Researcher: The site on this target, an (R)-specific enoyl-CoA hydratase from the Chryseobacterium group, is a stretch of strands and loops where glutamates and lysines lie among hydrophobic side chains. A binder has to cover the greasy parts without stranding the charges away from water. Ours is a nanobody, and both chains are numbered sequentially, with no antibody numbering scheme.

The target sequence is: MILSLNQIFQHQFTVDSTVYEGFKEIFQDKNALHTNEEFAKKKGFAGKVMHGNILNGFISYFIGELLPTDEMMILSQSINFKNPVYLNDILEFEAIVIEQSEAVKVDLMKFKFVNSALKTVASGKIQIKELI

The starting nanobody is: QVQLVESGGGLAQAGGSLRLSCAASGRTDTLTINAWFRQPPGKEREFVAAGLVYNGRTYYADSVKGRFTISRDNAKNTVYLQMNSLKPEDTAVYYCAATTWIDGRKAEDWQYWGQGTQVTVSS

Backbone model:
Amino acid sequence: MILSLNQIFQHQFTVDSTVYEGFKEIFQDKNALHTNEEFAKKKGFAGKVMHGNILNGFISYFIGELLPTDEMMILSQSINFKNPVYLNDILEFEAIVIEQSEAVKVDLMKFKFVNSALKTVASGKIQIKELI
Amino acid sequence: QVQLVESGGGLAQAGGSLRLSCAASGRTDTLTINAWFRQPPGKEREFVAAGLVYNGRTYYADSVKGRFTISRDNAKNTVYLQMNSLKPEDTAVYYCAATTWIDGRKAEDWQYWGQGTQVTVSS
Repeated sequence: MILSLNQIFQHQFTVDSTVYEGFKEIFQDKNALHTNEEFAKKKGFAGKVMHGNILNGFISYFIGELLPTDEMMILSQSINFKNPVYLNDILEFEAIVIEQSEAVKVDLMKFKFVNSALKTVASGKIQIKELI
Repeated sequence: QVQLVESGGGLAQAGGSLRLSCAASGRTDTLTINAWFRQPPGKEREFVAAGLVYNGRTYYADSVKGRFTISRDNAKNTVYLQMNSLKPEDTAVYYCAATTWIDGRKAEDWQYWGQGTQVTVSS
């Protein structure tokens, strides 16, 4: 196994304007919650809310670029959105290997994204296959 | 297991300074964040400051921003709280805390605790 049980990964991600505009224009999710400040404020948010699935893009970057090897494949993942993310939020990402099956070369990781108030904005699990 | 031991508490005058220390021992290599909490007389334990181990990012309660500084000496596994411009309302038992998994500013979110050190600020 390339990964070890209880191995911890940490990375800082920012939802900057390049990420937001790129996600919006590529995937065409222009819902008023994400694009209209007045609409979002009327719904009780501080302003327009960033697309939750941007965080899945950050997870894709983590698995593809930040692991000790690029010989990995995502088998499954889950994500729960707990608190809103706003433009230019600086998020601390943390993941830990909580289970391993050496016989099939599979790792289970849990992860979360934490905002500047130390509140979890999203959490979940990632199951990966090591392609050795 | 991780053990945390605070030191450096005591009496100070308003406007004065104190430096608290928190020595960590045991399996400290798994810790990702260190914090200071305080418990004022008759109140619940409240967040003061935190510092991430891996990148040094710091967090402060609004009541202490600009006056208190959290820092870490990795070689000594020791975390500090430099407290300047002390006020009587800073009087509390100060606790060192640490965890392997960050989940908020509430005391219940933190895995390891010291026994506490008393800070008393007189007017």

Modeller: All structures and outcomes here come from computational prediction, not from experiment. Each mutant is compared with the template, the best design up to that point.

At the start, the nanobody's CDR2 gathers around target Glu92, while CDR3 lies across the strands bearing Glu94 and Lys112 and reaches the loop around Leu118.

Researcher: What happens with tryptophan in place of Tyr54, in CDR2?

Modeller: Predicted affinity is lower. Tyrosine packs against target Gln10 and Glu92 and hydrogen-bonds to the latter. Tryptophan touches Gln10 and His11 but leaves Glu92, so the lost hydrogen bond is a likely cost.

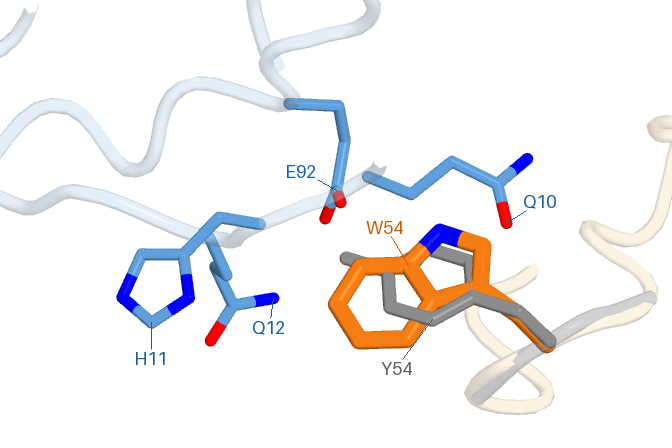
Tryptophan in place of Tyr54 near target Gln10, His11 and Glu92, with the old side chain gray, the new one orange and target residues blue. The close-ups each come from a single predicted structure, whose polar contacts are dashed; the discussion ignores those that don't recur across predictions.

Researcher: And leucine in place of Ile102 together with alanine in place of Asp103, both in CDR3?

Modeller: The pair is expected to help, and this mutant becomes the template. Ile102 rests on target Val114 and makes a backbone hydrogen bond to Lys112. Leucine keeps both, adds a backbone bond to Glu94, and packs against Glu92, Glu94 and Lys112. Position 103 only grazes the target either way, and binder Tyr54 and Trp101 lose some packing. Leucine's wider reach is a plausible explanation, but the two substitutions cannot be credited separately.

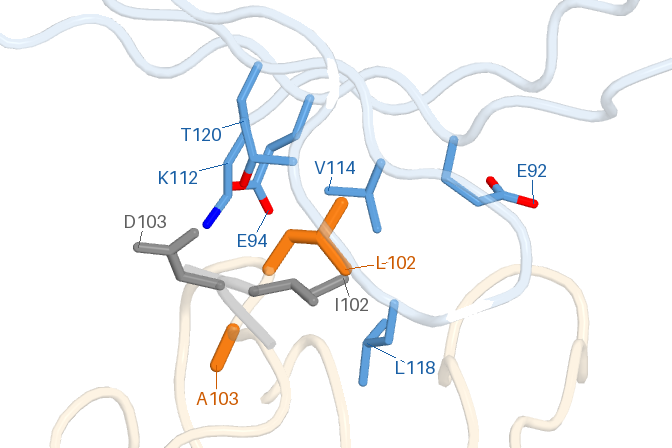
Leucine in place of Ile102 and alanine in place of Asp103, with target Glu92, Glu94, Lys112, Val114 and Leu118.

Researcher: How does tryptophan in place of Tyr54 fare on this template?

Modeller: It is inferior by the score here too. The ring still meets target Gln10, but the hydrogen bond to Glu92 disappears, and a new contact between binder Arg57 and target Ser116 does not compensate. Both backgrounds suggest that the tyrosine hydroxyl matters more than ring size.

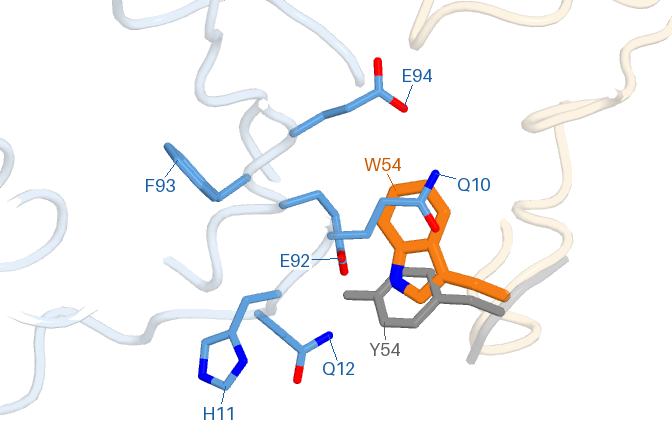
Tryptophan in place of Tyr54, shown with target Gln10, His11, Gln12 and Glu92.

Researcher: What about arginine in place of Tyr59, in CDR2?

Modeller: That is expected to hurt badly. Tyrosine lies against target Ser116 and Leu118, whereas the mutant has no reliable docked structure from which to read contacts. A flexible, charged chain is presumably a poor replacement for a flat ring beside leucine.

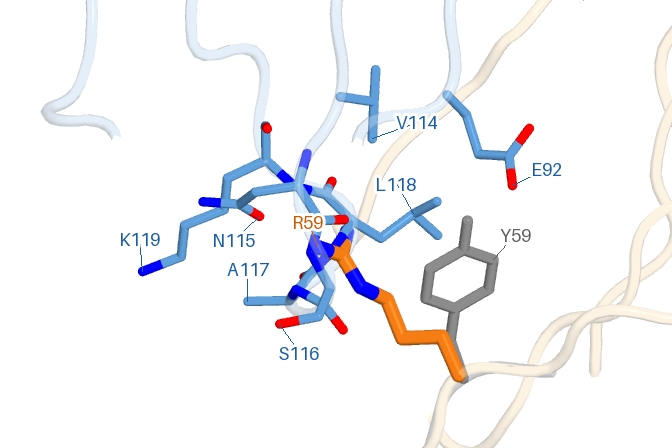
Arginine in place of Tyr59, laid onto the template's pose beside target Ser116, Ala117 and Leu118.

Researcher: Suppose we put histidine in place of Asn55, in CDR2, and methionine in place of Thr100, in CDR3?

Modeller: Predicted affinity is much lower. In the template, Asn55 hydrogen-bonds to target Glu92, and Thr100 just brushes Ile8. The mutant cannot be placed with confidence. Disturbing the asparagine's bond could be responsible, but so could the longer methionine.

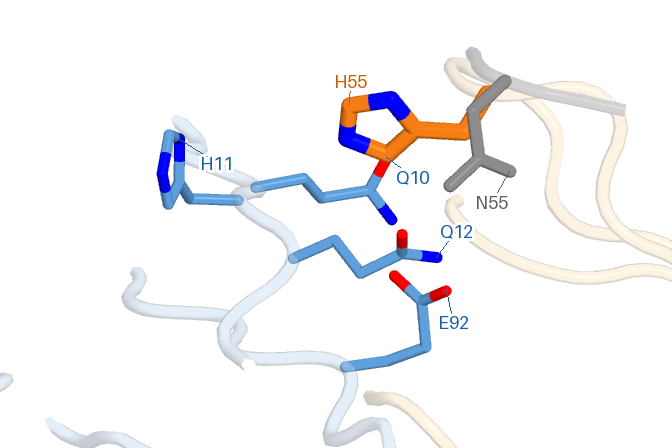
Histidine in place of Asn55, with target Gln10, His11, Gln12 and Glu92.

Researcher: What does phenylalanine in place of Trp101 do in CDR3?

Modeller: This mutant is superior by the score and is carried forward. Although tryptophan is well packed in the starting design, in the current template it only skims target Glu94 and Ile96. Phenylalanine settles against Glu94, Ala95, Ile96, Lys110, Phe111 and Lys112. Binder Thr32 also reaches Glu94, and binder Arg105 gains a backbone-to-backbone hydrogen bond with Leu118. The smaller ring seems to fit this patch better, where the carbon stems of charged residues can serve as packing surface.

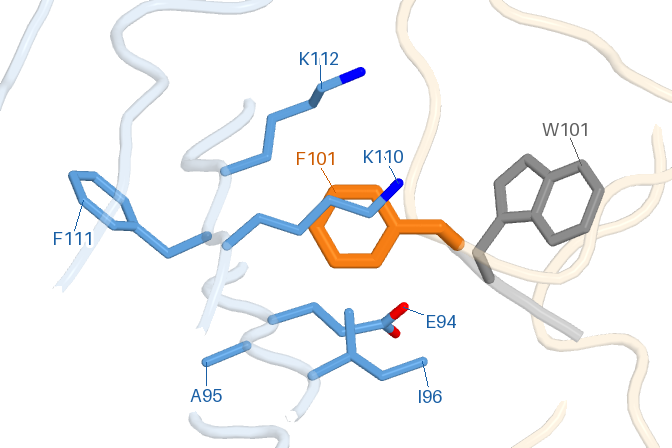
Phenylalanine in place of Trp101, among target Glu94, Ala95, Ile96, Lys110, Phe111 and Lys112.

Researcher: And glutamate in place of Asp109, further along CDR3?

Modeller: Predicted affinity is higher, so the glutamate joins the template. Both acids form a salt bridge with target Lys112, but glutamate also hydrogen-bonds to Thr120. Its extra methylene probably lets the carboxylate reach both partners. Binder Ile33 loses its contact with target Leu118, without cancelling the gain.

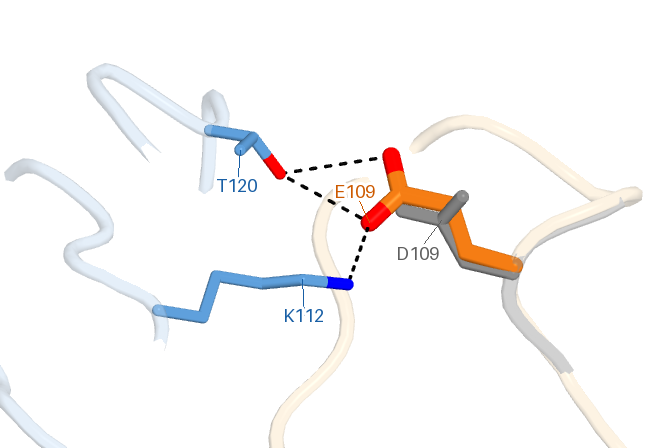
Glutamate in place of Asp109, with target Lys112 and Thr120.

Researcher: How about serine in place of Ala50 with proline in place of Leu52, both in CDR2?

Modeller: Together they are far inferior by the score. Ala50 has only a glancing contact with target Leu118, while Leu52 packs against Glu92. No trustworthy complex emerges for the mutant. Proline removes a backbone NH and restricts the chain, which might distort CDR2, though the serine may contribute too.

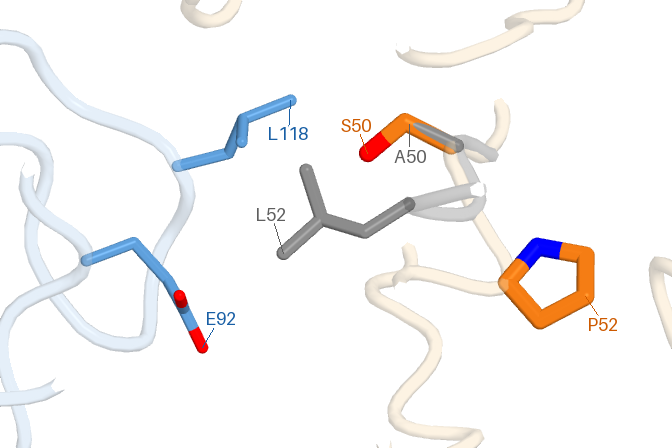
Serine in place of Ala50 and proline in place of Leu52, laid onto the template's pose near target Glu92 and Leu118.

Researcher: What follows from threonine in place of Leu102?

Modeller: A large loss in predicted affinity. Leucine spans target Glu92, Glu94, Lys112 and Val114, with its backbone bonded to Glu94 and Lys112. With threonine, the binding arrangement is too uncertain to interpret. A shorter, more polar side chain probably cannot cover the same surface.

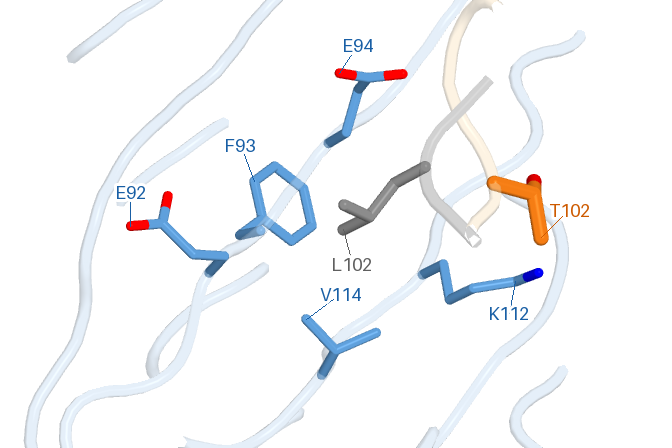
Threonine in place of Leu102, laid onto the template's pose with target Glu92, Glu94, Lys112 and Val114.

Researcher: And glutamate in place of Phe101?

Modeller: It is expected to hurt a great deal. Glutamate makes a salt bridge with target Lys110, but of the ring's broad packing only the Ile96 contact survives. Binder Thr32, Arg57 and Leu102 also lose packing, against Glu94, Glu92 and Lys112 respectively. An exposed ion pair apparently cannot repay the loss of so much covered surface.

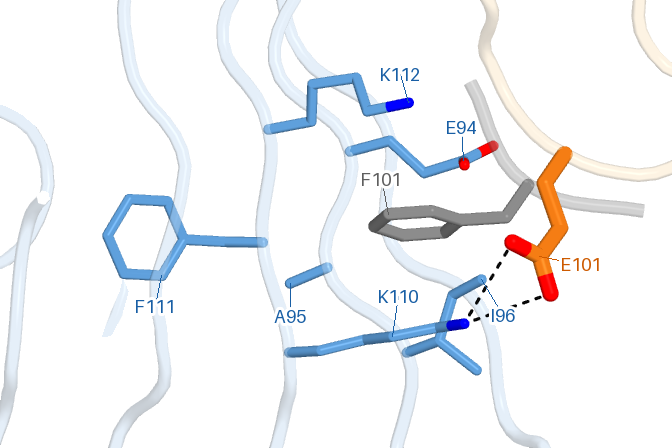
Glutamate in place of Phe101, with target Glu94, Ile96, Lys110 and Lys112.

Researcher: What about aspartate in place of Gly104, in CDR3?

Modeller: Predicted affinity is essentially unchanged, and the template keeps glycine. Glycine sits at the fringe of target Val114, Leu118 and Thr120. Aspartate packs against Lys119 and Thr120 and hydrogen-bonds to Thr120, while binder Ile33 regains Leu118. However, binder Glu109 loses its own bond to Thr120, so this looks like a trade of partners.

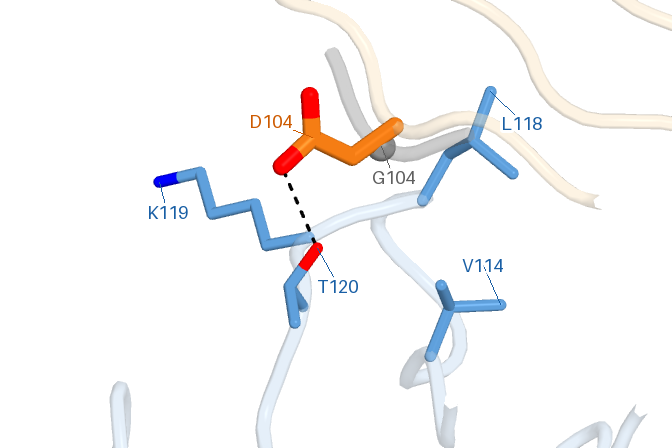
Aspartate in place of Gly104, beside target Val114, Leu118, Lys119 and Thr120.

Researcher: How does leucine in place of Phe101 compare?

Modeller: By the score, it is greatly inferior. Leucine touches target Ile8 and Glu94, giving up the ring's contacts with Ala95, Ile96 and Lys110 through Lys112. Small gains elsewhere come with further losses, including the bond from binder Glu109 to Thr120. Hydrophobicity alone appears insufficient here, and the ring's flat shape probably matters.

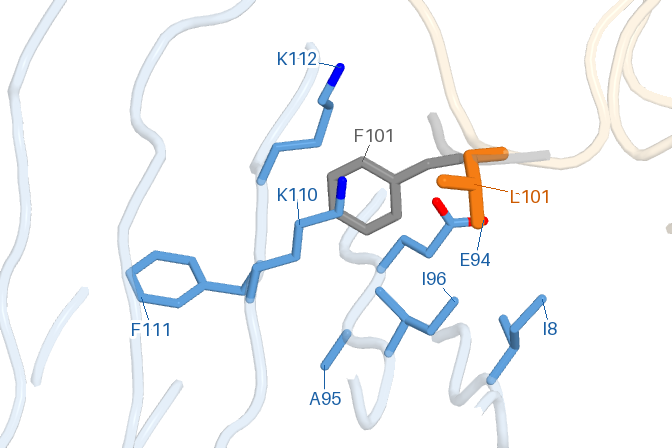
Leucine in place of Phe101, with target Ile8, Glu94, Ile96, Lys110 and Lys112.

Researcher: And valine in place of Leu102?

Modeller: Predicted affinity is far lower. Valine keeps both backbone hydrogen bonds and still packs against target Glu94, Lys112 and Val114, but it misses Glu92. Binder Arg57 also loses its hydrogen bond to the backbone of target Ile90, while picking up Ser116. These changes hardly explain so large a drop, although valine and threonine are both short and branched next to the backbone, which suggests that leucine's reach counts.

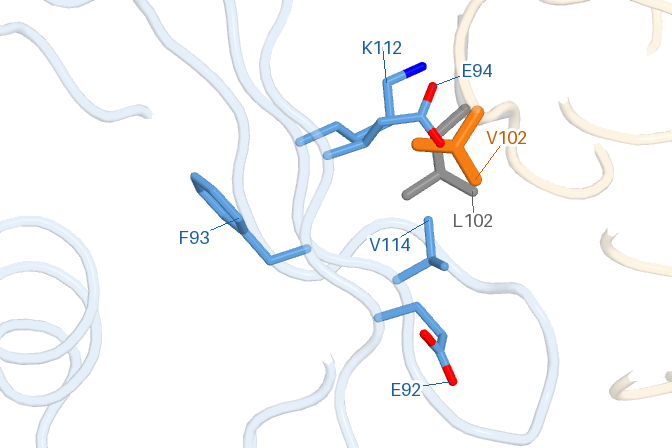
Valine in place of Leu102, with target Glu92, Glu94, Lys112 and Val114.

Researcher: What happens with phenylalanine in place of Gly104?

Modeller: This substitution is expected to hurt severely. The ring packs against target Lys119 and Thr120, which glycine does not, and CDR2 gains a little contact. But binder Leu102 loses its packing on Lys112, Arg105 its backbone bond to Leu118, and Glu109 its bond to Thr120. Since aspartate is tolerated, the likely trouble is bulk that displaces CDR3.

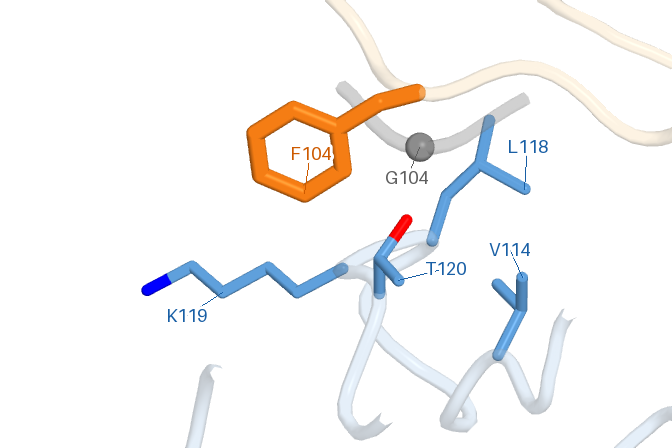
Phenylalanine in place of Gly104, beside target Val114, Leu118, Lys119 and Thr120.

Researcher: And tyrosine in place of Asn55?

Modeller: Predicted affinity is sharply lower. Tyrosine rests against target Gln10 and gives up asparagine's hydrogen bond to Glu92. Binder Tyr54 loses its bond to Glu92 as well, and binder Arg57 lets go of Ile90. The ring seems to upset the whole CDR2 network, which would also fit the earlier double mutant carrying histidine here.

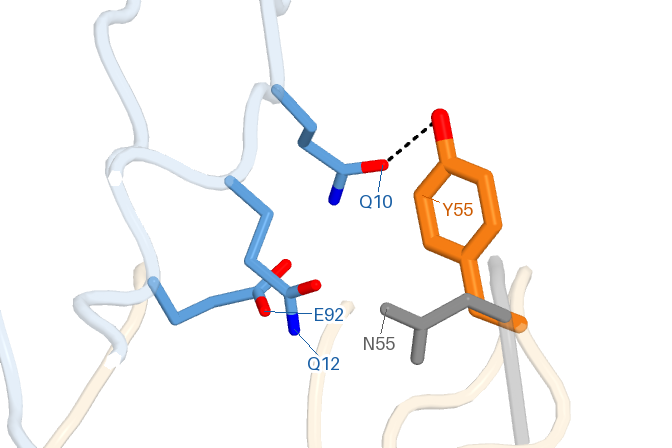
Tyrosine in place of Asn55, with target Gln10, Gln12 and Glu92.

Researcher: Which design comes out best overall?

Modeller: The one carrying Phe101, Leu102, Ala103 and Glu109, all in CDR3. Its predicted affinity is far higher than that of the starting nanobody, and its interface is modelled with confidence.

Its sequence is: QVQLVESGGGLAQAGGSLRLSCAASGRTDTLTINAWFRQPPGKEREFVAAGLVYNGRTYYADSVKGRFTISRDNAKNTVYLQMNSLKPEDTAVYYCAATTFLAGRKAEEWQYWGQGTQVTVSS

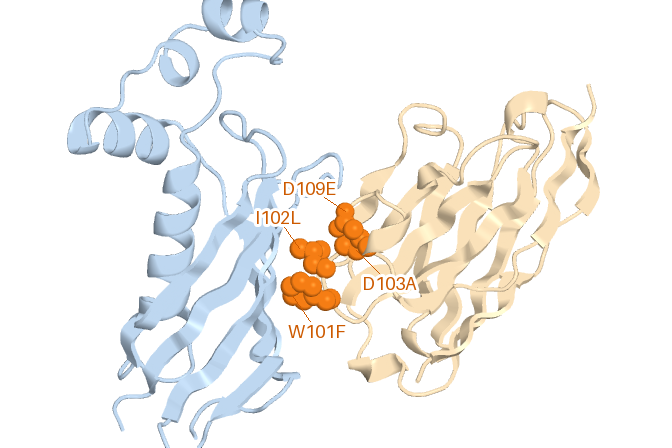
The whole final complex, with the target pale blue, the nanobody pale orange and the side chains that differ from the start as orange spheres.

Researcher: So what does this target want from a binder?

Modeller: The predictions favor close packing across the strands, with polar partners for the charges. In the binder's CDR3, that means a phenylalanine-sized ring at 101 for the patch around target Ile96, leucine at 102 reaching from Glu92 to Val114, and glutamate at 109 linking Lys112 and Thr120. In CDR2, they favor keeping Tyr54, Asn55 and Arg57 bonded to target Glu92, with Leu52 packed alongside. The target's Leu118 loop is held by binder Phe47, Tyr59 and Arg105, of which only Tyr59 is tested.

They disfavor tryptophan at binder position 54, tyrosine at 55, arginine at 59, an acid or an aliphatic chain at 101, short branched residues at 102 and a bulky ring at 104. At this site, a new contact appears to pay only when the surrounding packing and hydrogen bonds largely survive.